User: A tryptophan sits in the middle of this site on bacterial DNA polymerase III subunit chi. How does a 67-residue minibinder meet it?

Target: MAEIQFFHLTEGPVVATLPVLLGRSLDRGWQVVVRGTDVGRLAALDLDLWRRDDGFLPHGLAGGPHDALQPVLLTAANDLPPCDCLICIDMATATASECAATARTVLIFDGNDMQALDHARAQWKALTGQGIPASYFAQEDGRWVKKAEKI

Starting binder: SDAEIARLTEQKDAAHAQYLNAADEFEQSDREDPKISRAYKKRLRKIEREHKKIVRALFRAMERKAQ

This is the structural model for those sequences.
């Protein structure tokens, strides 16, 4: 069933949160796309993910010779390869068609950025208005707590 | 140096390509065969260790340049 999960990030950077999501997805054998909006920030994220000592999280920045084989692909492109999980960061947009085509769609937004809040609210309204079920999670003491949903 | 960072980046990319190719070969193999599965896991750990060593050296080189 198509669904989007909104993650209201307030405690630390996205690179601190992603390893848990990526690790769980990789354990399931899933192919993951992480969609952002800026190639430079994605390149920094790519290196930061390797720098962390959180185990082995194979990933690659889009545009190399191995994109089709990457278990986690970081991209700013609108045209996505097939994936089991789509993670939108940095105010990237997910479409209703993309939500329907994946097993899991996640939108992580910076709760300390008013533009990111506005973007997340617009995405919620647009996707739920197109019939995509949505859930909203906030951080409380390092934990993700569901605060709302629309079926 | 810039040359050292470039060399280590190439080595990191080559080790990562070894992982991607190994994973692809395993996906096309008889994954349920315990001999194949055990051989793949052993190969994976070796690749992972080499990759981490290169990444650590790369970040040390980048930190030296930034000083």
């Amino acid at each position: 069933m198509a669904e989007i999960q909104f993650f209201h990030l307030t405690e630390g950077p996205v690179v601190a949160t992603l390893p848990v999501l990526l690790g769980r997805s990789l354990d399931r054998g899933w192919q993951v796309v992480v969609r952002g909006t800026d190639v430079g920030r994605l390149a920094a994220l790519d290196l930061d993910l390797w720098r962390r000592d959180d185990g082995f999280l194979p990933h690659g920045l889009a545009g190399g010779p191995h994109d089709a084989l990457q278990p986690v692909l970081l991209t700013a492109a609108n045209d996505l390869p097939p994936c089991d999980c789509l993670i939108c960061i940095d105010m990237a947009t997910a479409t209703a068609s993309e939500c329907a085509a994946t097993a899991r769609t996640v939108l992580i937004f910076d709760g300390n950025d008013m533009q990111a809040l506005d973007h997340a609210r617009a995405q919620w309204k647009a996707l739920t208005g197109q019939g995509i079920p949505a859930s909203y999670f906030a951080q409380e003491d390092g934990r993700w707590v569901k605060k709302a949903e629309k079926i | 140096s810039d040359a050292e960072i470039a060399r280590l980046t190439e080595q990191k990319d080559a080790a990562h390509a070894q992982y991607l190719n190994a994973a692809d070969e395993f996906e096309q193999s008889d994954r349920e065969d315990p001999k194949i599965s055990r051989a793949y896991k052993k190969r994976l750990r070796k690749i992972e260790r080499e990759h981490k060593k290169i990444v650590r050296a790369l970040f040390r080189a980048m930190e030296r340049k930034a000083q």

Advisor: With two helices. The structures and binding effects here all come from computation, not measurement. The tryptophan, target W50, touches binder H16 on the first helix and H51 and V55 on the second. The first helix also covers the target's loops, with Y19 against F56, P58 and P71, while the second reaches target L47 and R51. Each step edits the template, meaning the best binder so far.

User: What does H16N/F59V do to the starting template?

Advisor: The predicted effect is negative. Binder N16 keeps histidine's hydrogen bonds to target Q70 and the backbone of target H59, but trades W50 for P71. Binder F59 lies against target L47 and R51, whereas the smaller valine only grazes L47. The pose shifts, and binder A17 and L20 lose target H66. Thinner packing may explain the result.

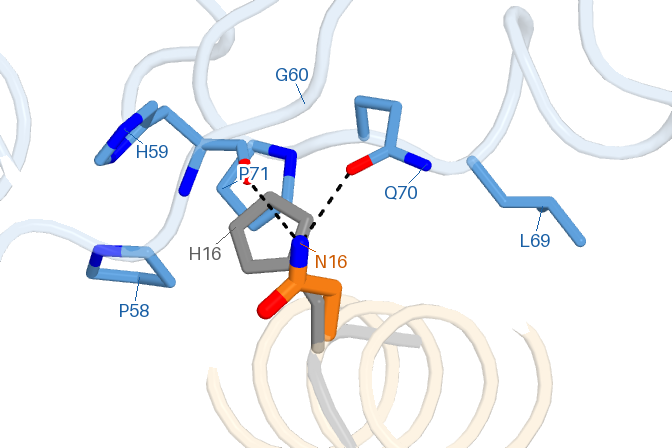
H16N near target P58, H59, Q70 and P71, with the old binder laid onto the new pose, the old side chain gray, the new one orange and target residues blue. These views use one predicted model apiece and draw its polar contacts as dashes; the description keeps to bonds found in a majority of the models.

User: How about N21Q/E48I/K52F/E63D?

Advisor: This is expected to reduce affinity sharply, and no reliable binding pose emerges. In the template, binder N21 brushes target L69, E48 rests on target F56, and K52 and E63 form salt bridges with target D53 and R51. Phenylalanine cannot supply lysine's charge, but any of the edits could contribute.

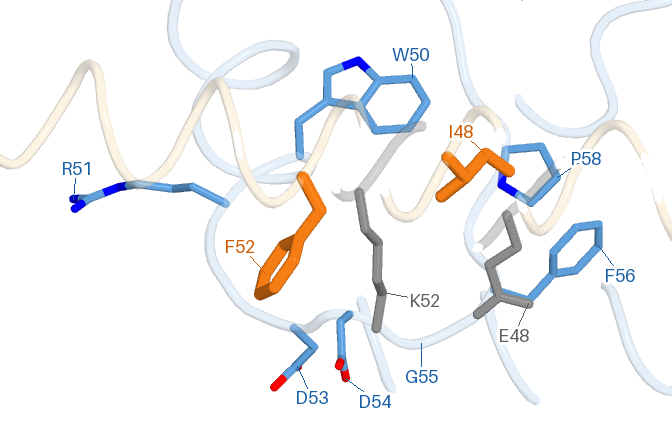
K52F and E48I near target W50, D53 and F56.

User: And K12N/F59I?

Advisor: The predicted effect is strongly negative, with the binder's placement uncertain. Its K12 only skims target W50, so F59 has more visible packing to lose. Branched isoleucine may cover target L47 and R51 less well than a flat ring, though lysine's charge could also matter.

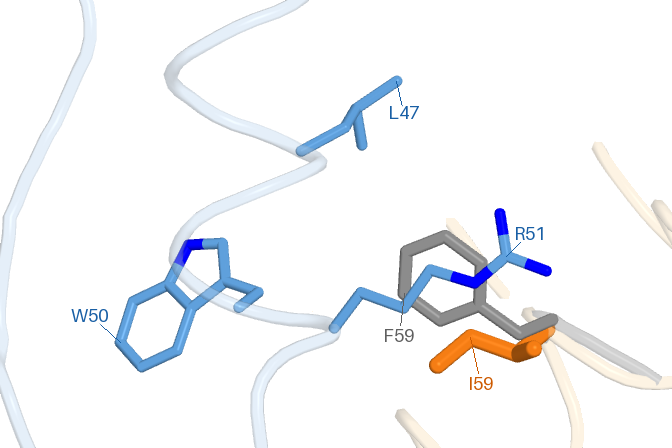
F59I laid onto the earlier pose, beside target L47, W50 and R51.

User: What comes of Y19V/L44F/K52R/F59Y?

Advisor: Expected affinity falls steeply, and the model cannot settle on a pose. Valine probably cannot span target F56, P58 and P71 as binder Y19 does. The other edits enlarge a residue at the edge of F56, alter target D53's partner and add a hydroxyl near target L47, so the cause stays open.

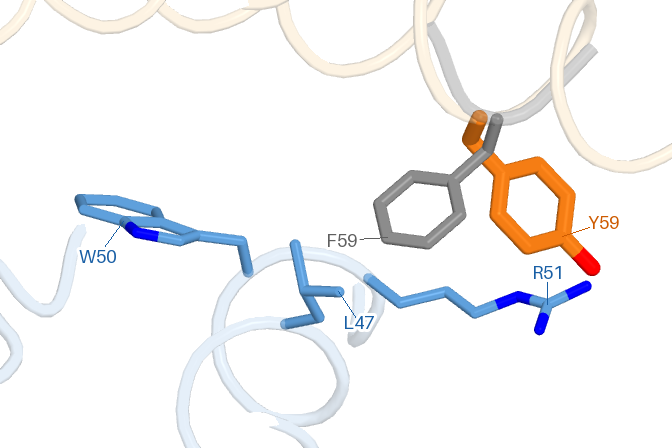
F59Y placed on the earlier pose, with target L47, W50 and R51.

User: What about L20D/E48A?

Advisor: The predicted effect is heavily negative, leaving no dependable pose. Binder L20 nestles against target H66, L69 and Q70, where aspartate would put a charge that is costly to shield from water. Alanine also removes most of the side chain that meets target F56.

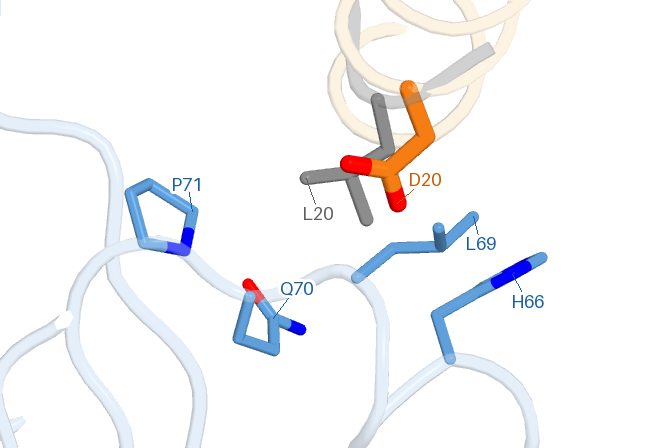
L20D overlaid on the earlier pose, near target H66, L69, Q70 and P71.

User: How does D24E/E63D fare?

Advisor: The predicted effect is neutral, and the template stays. Both edits keep their charge and partner: binder E24 touches target L69, and D63 still pairs with target R51. Elsewhere, binder H51 gains target F56 while K52 loses its salt bridge to target D53. These acids seem to tolerate a small change in length.

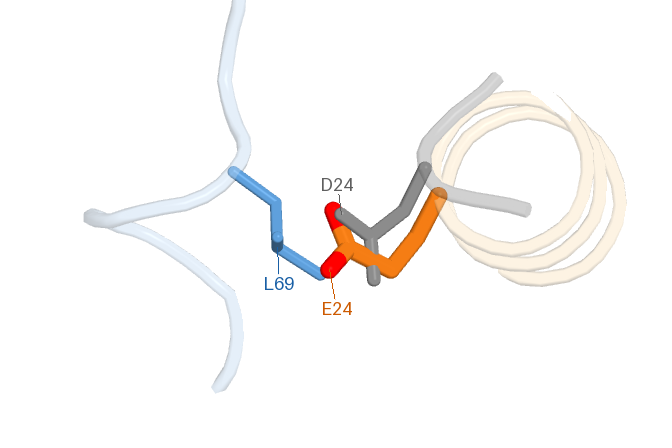
D24E beside target L69.

User: What happens with A17M/L20F?

Advisor: It is expected to reduce affinity greatly, and no trustworthy complex forms in the model. Binder A17 and L20 both lie against target H66, with L20 also on L69 and Q70. The replacements are hydrophobic but larger, so crowding is a plausible cause.

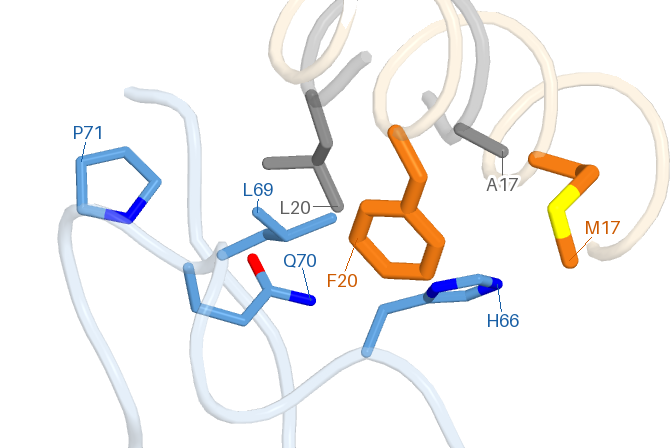
L20F and A17M near target H66, L69, Q70 and P71.

User: And D24K/M62R?

Advisor: A large negative effect is predicted, with the pose unresolved. Binder D24 contacts target L69, and M62 just reaches target L47. Neither leucine offers a partner for the new positive charges, although such modest contacts hardly explain the size of the drop.

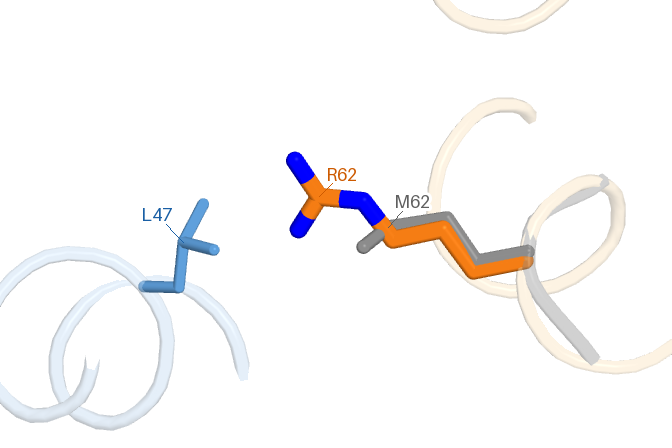
M62R laid onto the earlier pose, next to target L47.

User: What does A6E/E32D/E48K/H51W do?

Advisor: It is expected to reduce affinity substantially, giving no credible pose. Binder A6 and the loop residue E32 have no lasting target contact. Suspicion falls more on the charge reversal beside target F56, or on a bulky tryptophan where binder H51 already fits against target W50.

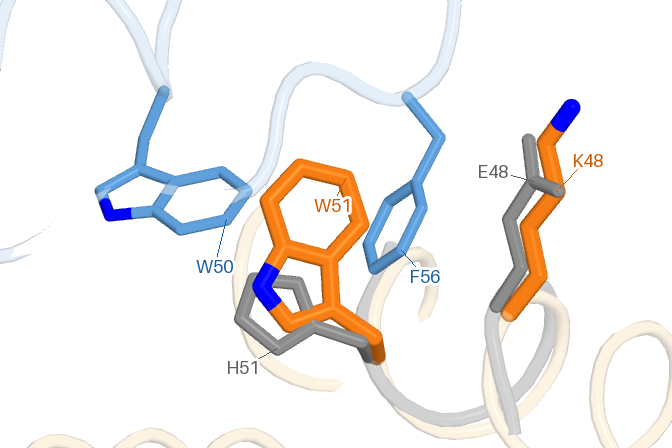
E48K and H51W placed on the earlier pose, with target W50 and F56.

User: How about A22V/F26Y?

Advisor: The predicted effect is strongly positive, and both edits enter the template. Neither position, on the binder's first helix, touches the target steadily before or after, so contacts do not explain the gain. Valine's extra bulk or tyrosine's hydroxyl might help hold the helices in place, but that is conjecture.

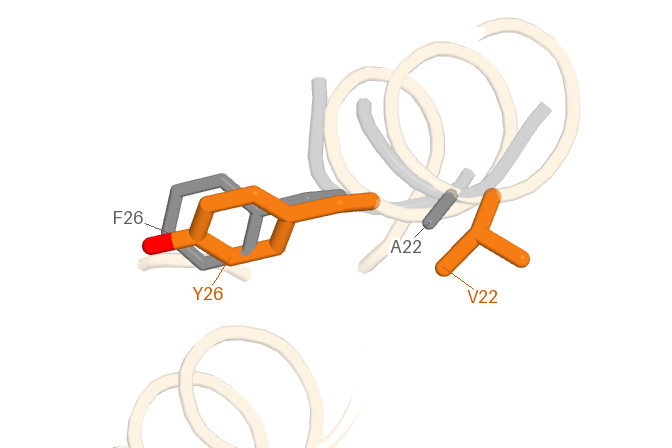
A22V and F26Y, with no target residue close enough to draw.

User: What does H16N/M62I do to this template?

Advisor: It is expected to reduce affinity, so neither edit is kept. Binder N16 preserves the hydrogen bonds and the contact with target W50 but leaves P58. I62, like methionine, only grazes target L47. Binder K12 gains a salt bridge to target D46, yet L20 loses target H66, D24 loses L69 and F59 loses W50. Those losses may outweigh the gains.

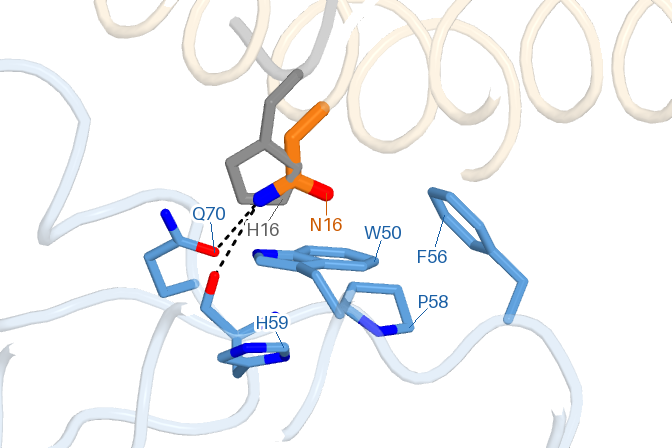
H16N among target W50, F56, P58, H59 and Q70.

User: And H16N/N21I/F59V/M62I?

Advisor: This is expected to enhance affinity, and all four edits join the template. Binder I21 packs against target L69, which asparagine barely reaches, giving that leucine a hydrophobic partner. N16 holds target W50, P58 and the hydrogen bonds. V59 keeps target L47 and R51 but not W50, and I62 remains marginal. Binder K12 pairs with target D46, while D24 leaves L69 and K52 leaves D53. N21I is the only edit not seen in an earlier step, making it a tempting explanation, but nothing isolates it.

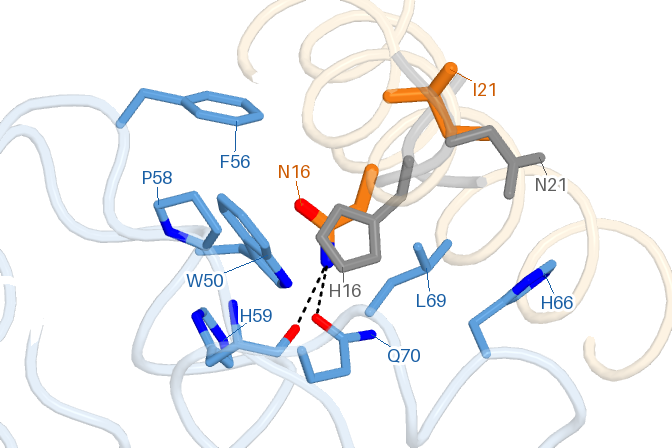
H16N and N21I near target W50, P58, H59, L69 and Q70.

User: What follows from K12W/L20V?

Advisor: The predicted effect is severely negative, and the binder finds no convincing position. Tryptophan cannot reproduce binder K12's salt bridge with target D46. L20 now sits among target P58, L69, Q70 and P71, and the shorter valine may leave a gap there.

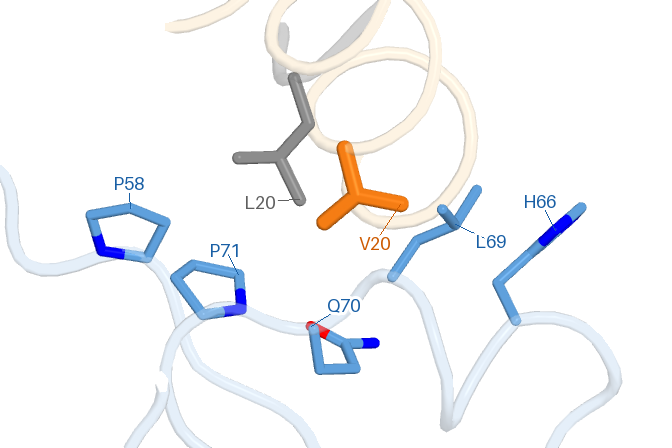
L20V with target P58, H66, L69, Q70 and P71.

User: What about I21V/L58Q?

Advisor: Expected affinity goes down. Binder V21, a carbon shorter than isoleucine, scarcely reaches target L69. Binder Q58 still touches target L47, but presents a polar amide in place of leucine. Both edits plausibly weaken hydrophobic packing, despite a new contact between binder K12 and target W50.

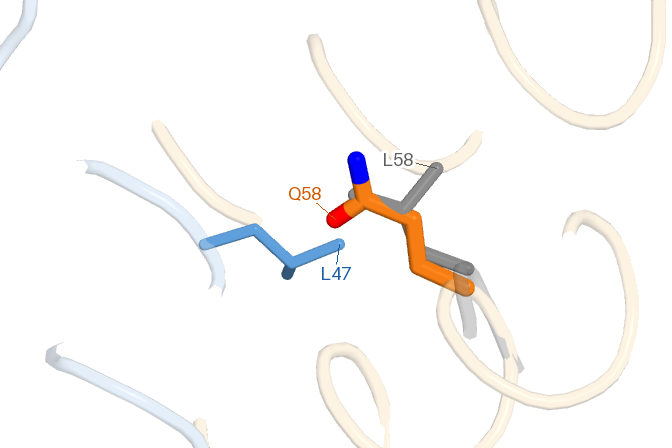
L58Q beside target L47.

User: How does D13N/A17I turn out?

Advisor: The predicted effect is negative. Binder D13 lies near the like-charged target D46, while N13 makes no steady contact, which ought to ease repulsion. Binder I17 touches target H66 as alanine does, but I21 loses target L69. The larger residue at 17 may nudge the helix away.

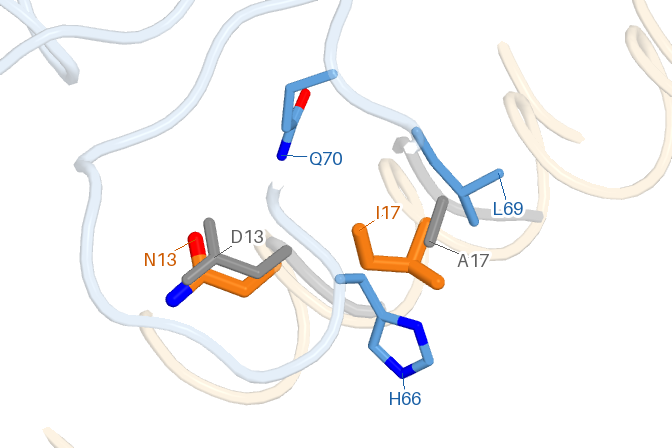
A17I and D13N, with target H66, L69 and Q70.

User: And K12F/L20M?

Advisor: It is expected to reduce affinity drastically, with no well-defined pose. Phenylalanine removes the charge that pairs with target D46. Methionine is hydrophobic, but its unbranched, flexible chain may fill the space by target P58, L69, Q70 and P71 less snugly than binder L20.

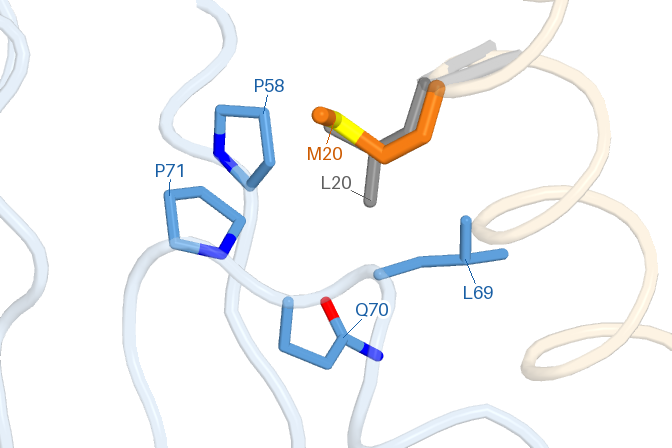
L20M laid onto the earlier pose, among target P58, L69, Q70 and P71.

User: What does N16T/D24N do?

Advisor: The predicted effect is negative, so the template stands. Binder T16 only brushes target W50, H59 and Q70, losing asparagine's hydrogen bonds and its packing on P58. Threonine's hydroxyl probably falls short of where an amide or imidazole reaches. Binder N24 gains a contact with target L69, which apparently does not compensate.

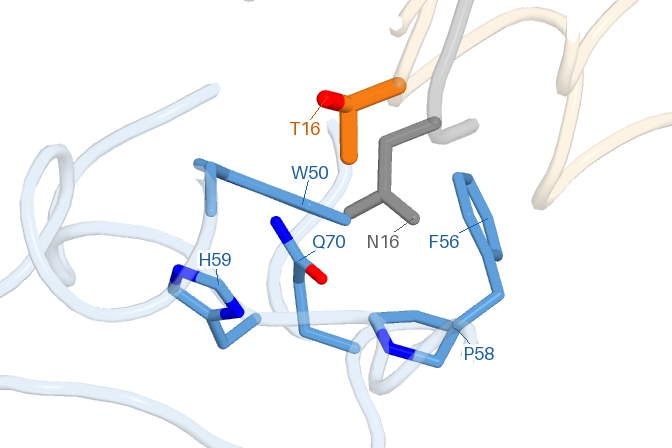
N16T among target W50, F56, P58, H59 and Q70.

User: Which design comes out best overall?

Advisor: The one carrying H16N/N21I/A22V/F26Y/F59V/M62I. It has a confidently modelled interface and is expected to bind far better than the start.

Final binder: SDAEIARLTEQKDAANAQYLIVADEYEQSDREDPKISRAYKKRLRKIEREHKKIVRALVRAIERKAQ

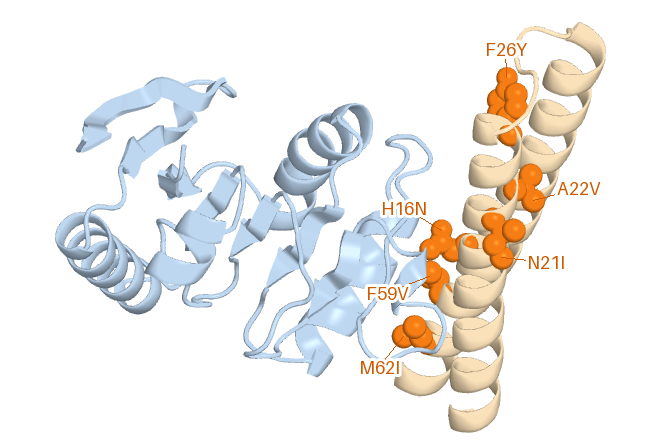
The whole final complex, with the target pale blue, the binder pale orange and side chains that differ from the start as orange spheres.

User: What does this target want from a binder?

Advisor: The predictions favor closely fitted packing around a polar anchor. That anchor is binder position 16, where asparagine or histidine lies on target W50 and P58 and hydrogen-bonds to Q70 and the H59 backbone. Nearby, they favor small A17 against target H66, aromatic Y19 on F56 and P58, leucine at 20 among the loop residues and L69, and isoleucine at 21 on L69. Binder K12 supplies a positive partner for target D46.

On the binder's second helix, E48, H51 and V55 cover target F56 and W50, while hydrophobic L58 and V59 meet target L47. Away from the interface, V22 and Y26 are favored as a pair, for reasons the contacts do not reveal.

The predictions argue against replacing binder L20 or K12, enlarging A17 or H51, putting threonine at 16, and bringing polar or charged groups up to target L47. Since every step combines edits, these preferences are inferences, and they can depend on context: H16N appears both in designs predicted to lose affinity and in the best one.